Interviewer: What surface does this minibinder cover on its target, pyridoxal phosphate homeostasis protein?

The target sequence is: MTLEQILEKTKNVRLVAASKYVDASIIEKLFDQGIVEFGENQVQALAQKKENLDEKKLDIKWHFIGTLQSNKINLLIKQKPILWHSCNGIKIAKAMDKRLDYKLNTLLEINSANENSKSGLDPNQAVEEYLQIQEECSNLNLCGVMSIGSHSQDKENIIKSFETTFKIYEILQKHGAKICSMGMSNDFEIAIKCGSNLVRLGSILFKNLK

The starting binder is: SRSRSRSESRERRRKELLKDIRELLRRLAEQSKSSSSSSSDSSSDRYNDFYFNLALSLLAYFMRRERRREKERRQ

Here is the predicted structure of the unmutated complex.
């Protein structure tokens, strides 16, 4: 799939380039082609790439999309990402909230596939946890949900996991949810059909660069 | 005036929680009606459990907030 085909298929949703395996020079090439939102999985990698690309005066919109360790919170805050995708509960939410001196756009991460990854909230607790964080964490602007989806190759299981995420998002729209972040290189077209409005594309974007 | 504003905010959140619970129960009831008239579809039964479990979660949260409010009122 070419970059032009990817951009056409994602024209009505937000596209975030997942840049964990590429350096700042590849990020610059994608930026020159119109991709301005980039997501990093490790805080230190985000900080290093942001410093490099700021020297080149590229106005990149940084997302954090990986697991956040408590000892990296202050470093992440310093980077002022436009969106934190991976808030997976009240404990990390409070730890972030008490260190913030600005409002941070935040998504609640849901383990929609109920898989052993343990990288998101139980879907049954997602609405409760969202509302509690919204009430108790005034520096977090909860604006949606995120899921990685099923690791299964069975299309039915992939659809079920995205539908679970979307149903939670739909309930939360009256509570400020505007972003449903789901879909990656192998399943983003399915995710869009299931109601995703933000996709996180990595390998599919970078294999076409020269 | 600060305590009055906080009481109004808590009452607004209380009403929002009750609306959420009612909406989940409404969706659960709606799925029961549609299952009686269509061919068997096991995926709709999973959706019934989904809304029920969310409603129970929110009810538990509502009850915890009510207990906290009662304790604060006594003190």

Designer: It covers neighbouring target helices, roughly P123 to E136 and T164 to H175, where hydrophobic V127, L131, I168 and I171 lie among charged and polar residues. All structures and outcomes here are computed predictions, not assay measurements. Each step mutates the parent sequence, meaning the best binder so far.

Interviewer: How does R13L+R46A+Y61H+R68N fare against the starting binder?

Designer: Worse, the prediction says. Binder R13 had hydrogen-bonded to target Q134 and the L131 backbone, and Y61 to target E135. Losing these may outweigh relieving binder R46's repulsion with target K160, but the variant has no reliable placement to check.

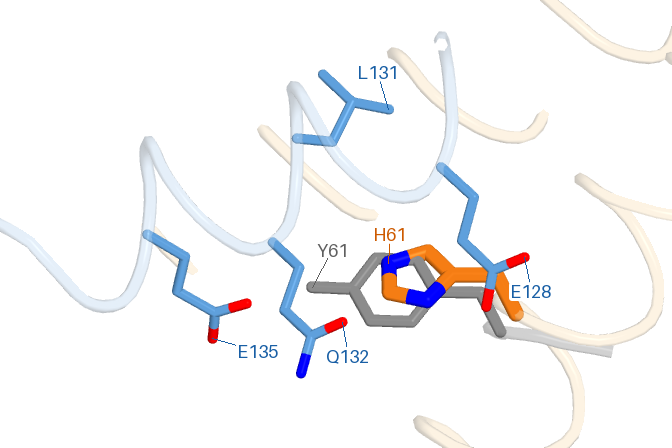
Y61H is shown with the old side chain gray, the new one orange, and target E128, L131, Q132 and E135 blue. The close-ups each come from a single predicted structure, whose polar contacts are dashed; some don't hold up in repeat predictions, and the text doesn't count them.

Interviewer: Would L54N+S57A tighten or loosen the grip?

Designer: Tighten it, as modelled, and this becomes the parent sequence. On the binder's second helix, N54 keeps leucine's packing against target N124 and V127, and its amide adds hydrogen bonds to the P123 and V127 backbone. A57 trades serine's hydrogen bonds for packing against target E128. Either mutation could supply the gain.

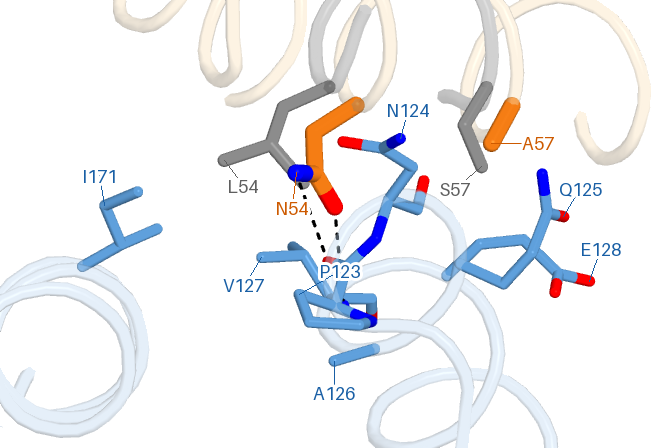
L54N+S57A is shown beside target P123 through E128.

Interviewer: Does N53S+Y61I favour binding or disfavour it?

Designer: It strongly disfavours predicted binding, and no dependable complex emerges. Binder N53 had rested on target N124, while Y61 lay against target E128 and Q132 and hydrogen-bonded to E135. Isoleucine lacks that ring and hydroxyl, a plausible cost, though N53S may contribute.

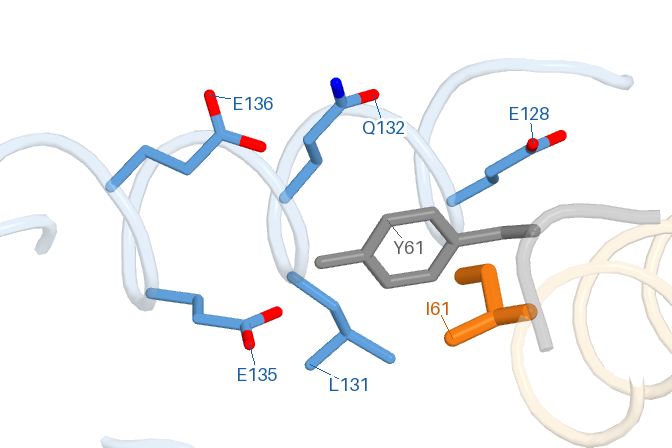
Y61I is shown near target E128, Q132 and E135.

Interviewer: How does L24F+Y51V+N54K+Y61V compare with the parent sequence?

Designer: Far worse in the prediction, with its placement uncertain. Lysine replaces the amide that bonds to the target backbone, valine removes binder Y61's ring, and phenylalanine may crowd target I171. Their effects cannot be separated.

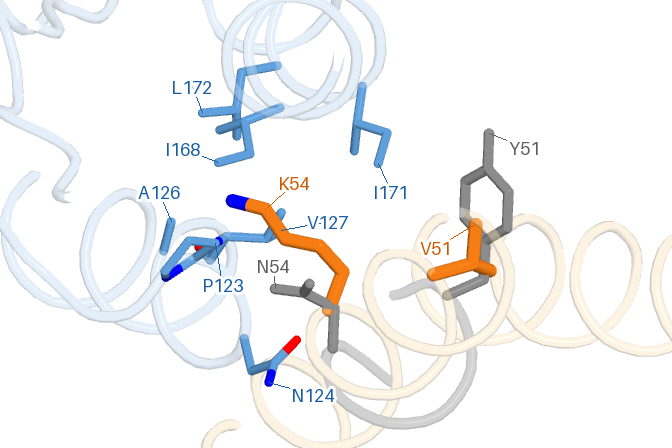
N54K+Y51V is overlaid on the parent's pose near target P123, V127 and I171.

Interviewer: Would F50I+N54Y+A57R+R68S tighten or loosen the hold?

Designer: It is expected to loosen it greatly. Binder F50 had nestled against target K167, I168 and I171, and isoleucine changes that shape. Tyrosine and arginine may also be too bulky where N54 and A57 meet the target helix. Without a trustworthy structure, that remains inference.

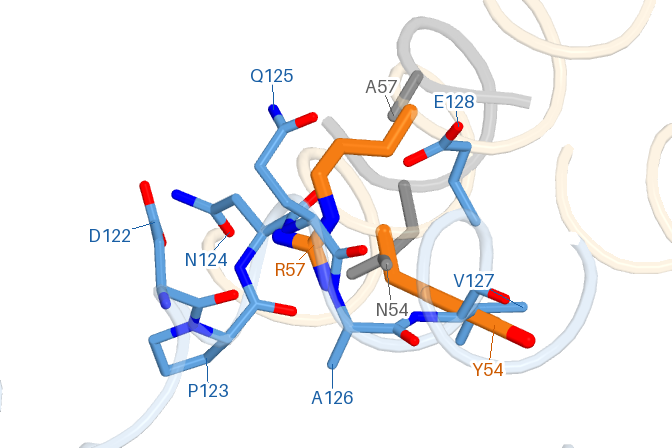
N54Y+A57R is superimposed on the parent's pose beside target D122 through E128.

Interviewer: Does L24N favour or disfavour binding?

Designer: It heavily disfavours computed binding, leaving no clear docking position. L24, on the binder's first helix, had pressed against target I171. Asparagine is similar in size but polar, so this single mutation suggests the contact needs to be hydrophobic.

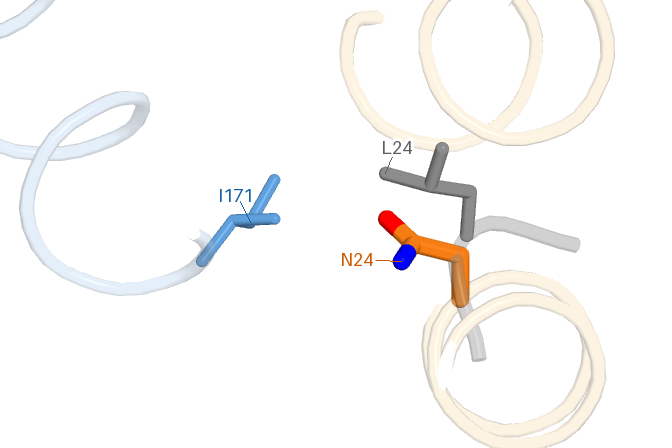
L24N is shown beside target I171.

Interviewer: How does N54G+R64K fare?

Designer: Far worse, by prediction, and its contacts are unresolved. Glycine removes the side chain that hydrogen-bonds to the target backbone and may destabilise the binder helix. Lysine keeps R64's charge but could alter its salt bridge with target E128.

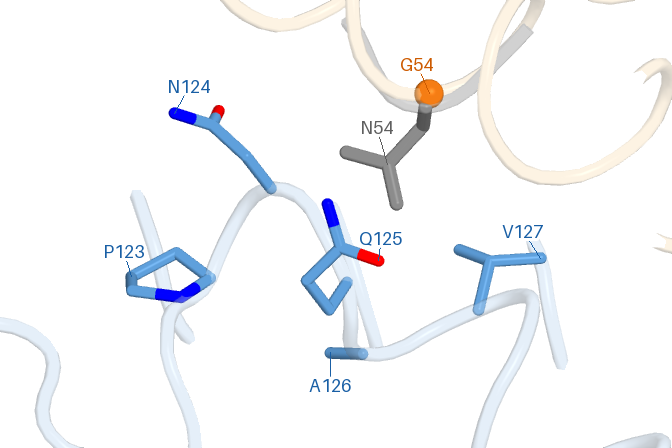
N54G is overlaid on the parent's pose beside target P123 through V127.

Interviewer: Would R13A+L59K tighten or loosen the grip?

Designer: Loosen it sharply, as modelled. Alanine loses R13's packing and salt bridge with target E135, and a new bridge from binder R68 to E135 apparently fails to compensate. Position 59 has no persistent target contact either way, though lysine there might disturb the binder's fold.

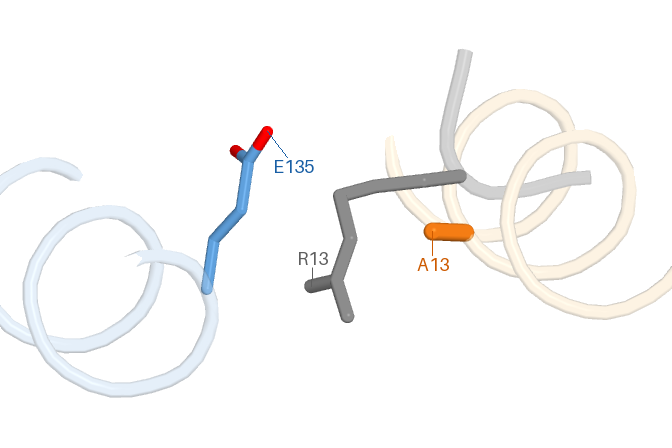
R13A is shown beside target E135.

Interviewer: Is L58K favourable or unfavourable?

Designer: Very unfavourable for predicted binding, with no settled pose. Binder L58 had sat against target V127, E128 and L131. Lysine might pair with the glutamate, but burying its charge beside valine and leucine probably costs more.

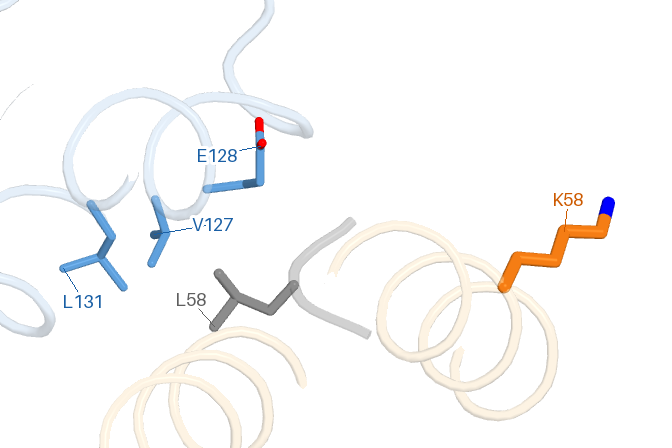
L58K is laid onto the parent's pose near target V127, E128 and L131.

Interviewer: How does N53E fare?

Designer: About equally in the prediction, so the parent sequence stays. Both side chains lean on target N124, suggesting that this contact tolerates a negative charge.

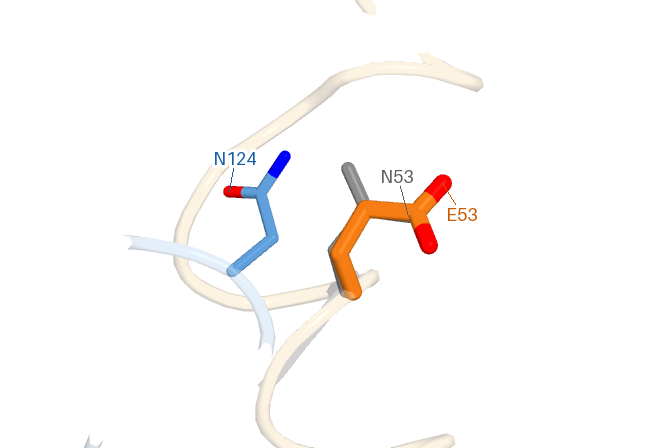
N53E is shown beside target N124.

Interviewer: Would R27V+N53P+A57T+R68W tighten or loosen the hold?

Designer: The computed hold is far looser, and the arrangement uncertain. Valine cannot make R27's salt bridge with target E170, proline tends to break helices, and branched threonine may fit poorly against target E128. No single cause is isolated.

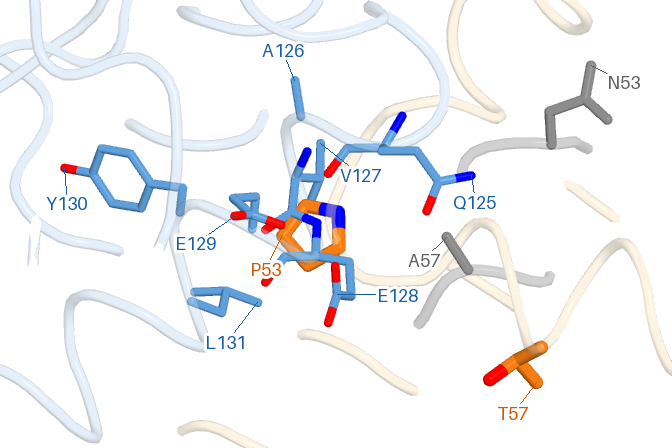
A57T+N53P is overlaid on the parent's pose beside target Q125 through L131.

Interviewer: Does F50L favour binding or disfavour it?

Designer: It favours predicted binding and is carried forward. Leucine keeps target K167 and I168, gives up I171, and reaches P123 and T164. Binder R27 now touches target I171, Y51 meets target K167, and N54 adds a hydrogen bond to the target's A126 backbone, although A57 leaves target E128. The smaller hydrophobic side chain may let the helices seat better.

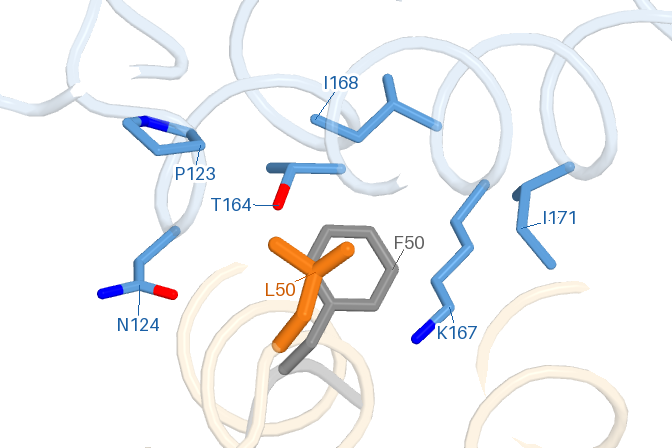
F50L is shown among target P123, T164, K167, I168 and I171.

Interviewer: How does S9T compare with that parent sequence?

Designer: About the same, as computed, and it is not kept. Neither side chain consistently reaches the target from this spot on the first helix.

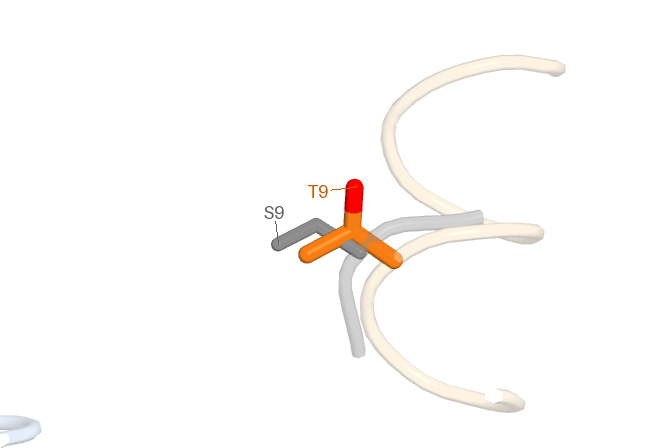
S9T is shown with no target residue close enough to draw.

Interviewer: Would R68K tighten or loosen the grip?

Designer: Likely neither, according to the prediction, so R68 stays. The charge is conserved, and neither residue holds a lasting target contact here.

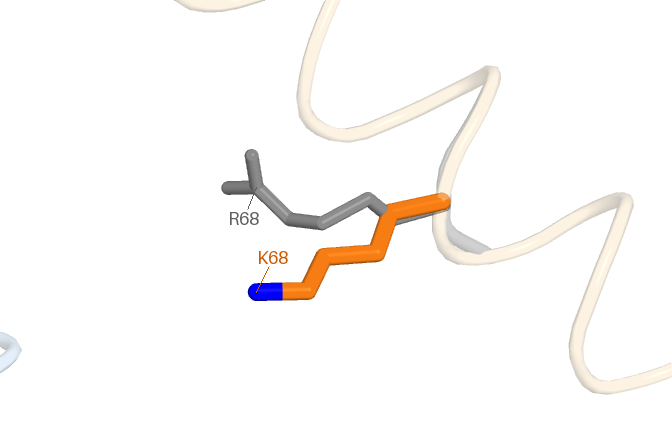
R68K is shown with no target residue near enough to include.

Interviewer: Does E16D+D20N+R27M+L58F favour or disfavour binding?

Designer: It strongly disfavours modelled binding and yields no convincing complex. Binder D20 and R27 lose the charges that pair with target K174 and E170, respectively, and phenylalanine may overfill L58's place against target E128 and L131. Which matters most is unclear.

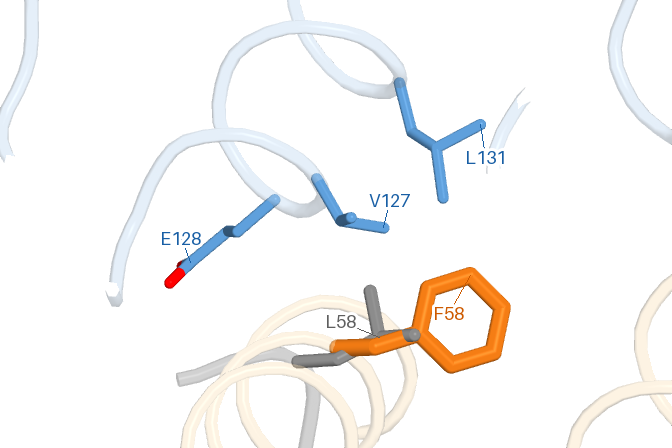
L58F is shown beside target V127, E128 and L131.

Interviewer: How does R4E+R10Y+D20T+R22A fare?

Designer: Better, by prediction, and it becomes the parent sequence. T20 keeps a hydrogen bond to target H175 but loses the packing there and the K174 salt bridge. Binder L17 gains contact with target L131, and Y51 with target I171. Positions 4, 10 and 22 make no regular target contact. Added hydrophobic packing or reduced positive charge might help, but the contacts don't settle it.

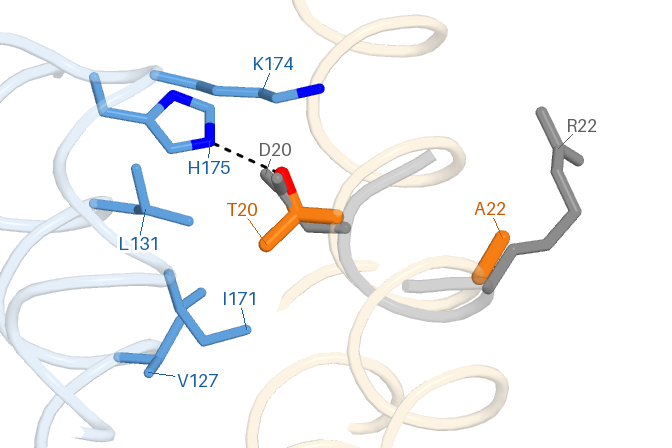
D20T+R22A is shown with target L131, I171, K174 and H175.

Interviewer: Which design is best overall?

Designer: The one carrying R4E+R10Y+D20T+R22A+F50L+L54N+S57A, predicted to bind far better than the start, with a confidently modelled interface.

Its sequence is: SRSESRSESYERRRKELLKTIAELLRRLAEQSKSSSSSSSDSSSDRYNDLYFNNALALLAYFMRRERRREKERRQ

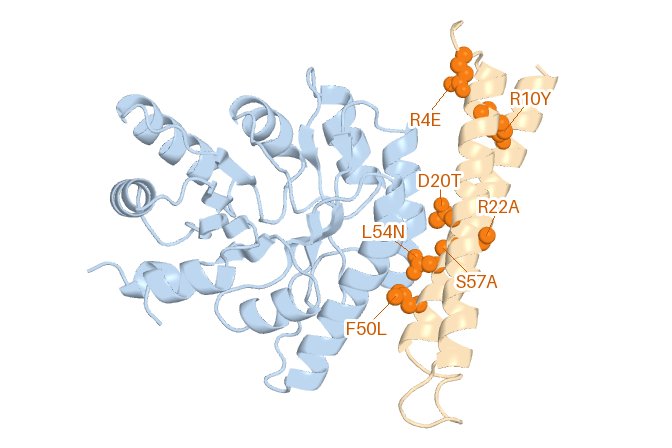
The whole final complex shows the target pale blue, the binder pale orange, and side chains that differ from the start as orange spheres.

Interviewer: What does this target want from a binder?

Designer: The predictions favour a hydrophobic centre, with binder L24 on target I171, L58 on target L131, and leucine over phenylalanine at position 50, against target P123, T164, K167 and I168. They also favour asparagine at 54, bonding to the target backbone, with alanine at 57, though these arrived together.

Around that centre, the favoured design keeps binder R13, Y61 and R65 at target E135, R64 paired with target E128, and R27 with target E170. Position 20 offers a hydrogen bond to target H175 and apparently needs no charge.

The clearest things to avoid are a polar residue at 24 and a charge at 58. Replacing R13, R27, N54 or Y61, or putting proline in the second helix, also looks risky, but that evidence comes only from combined mutations.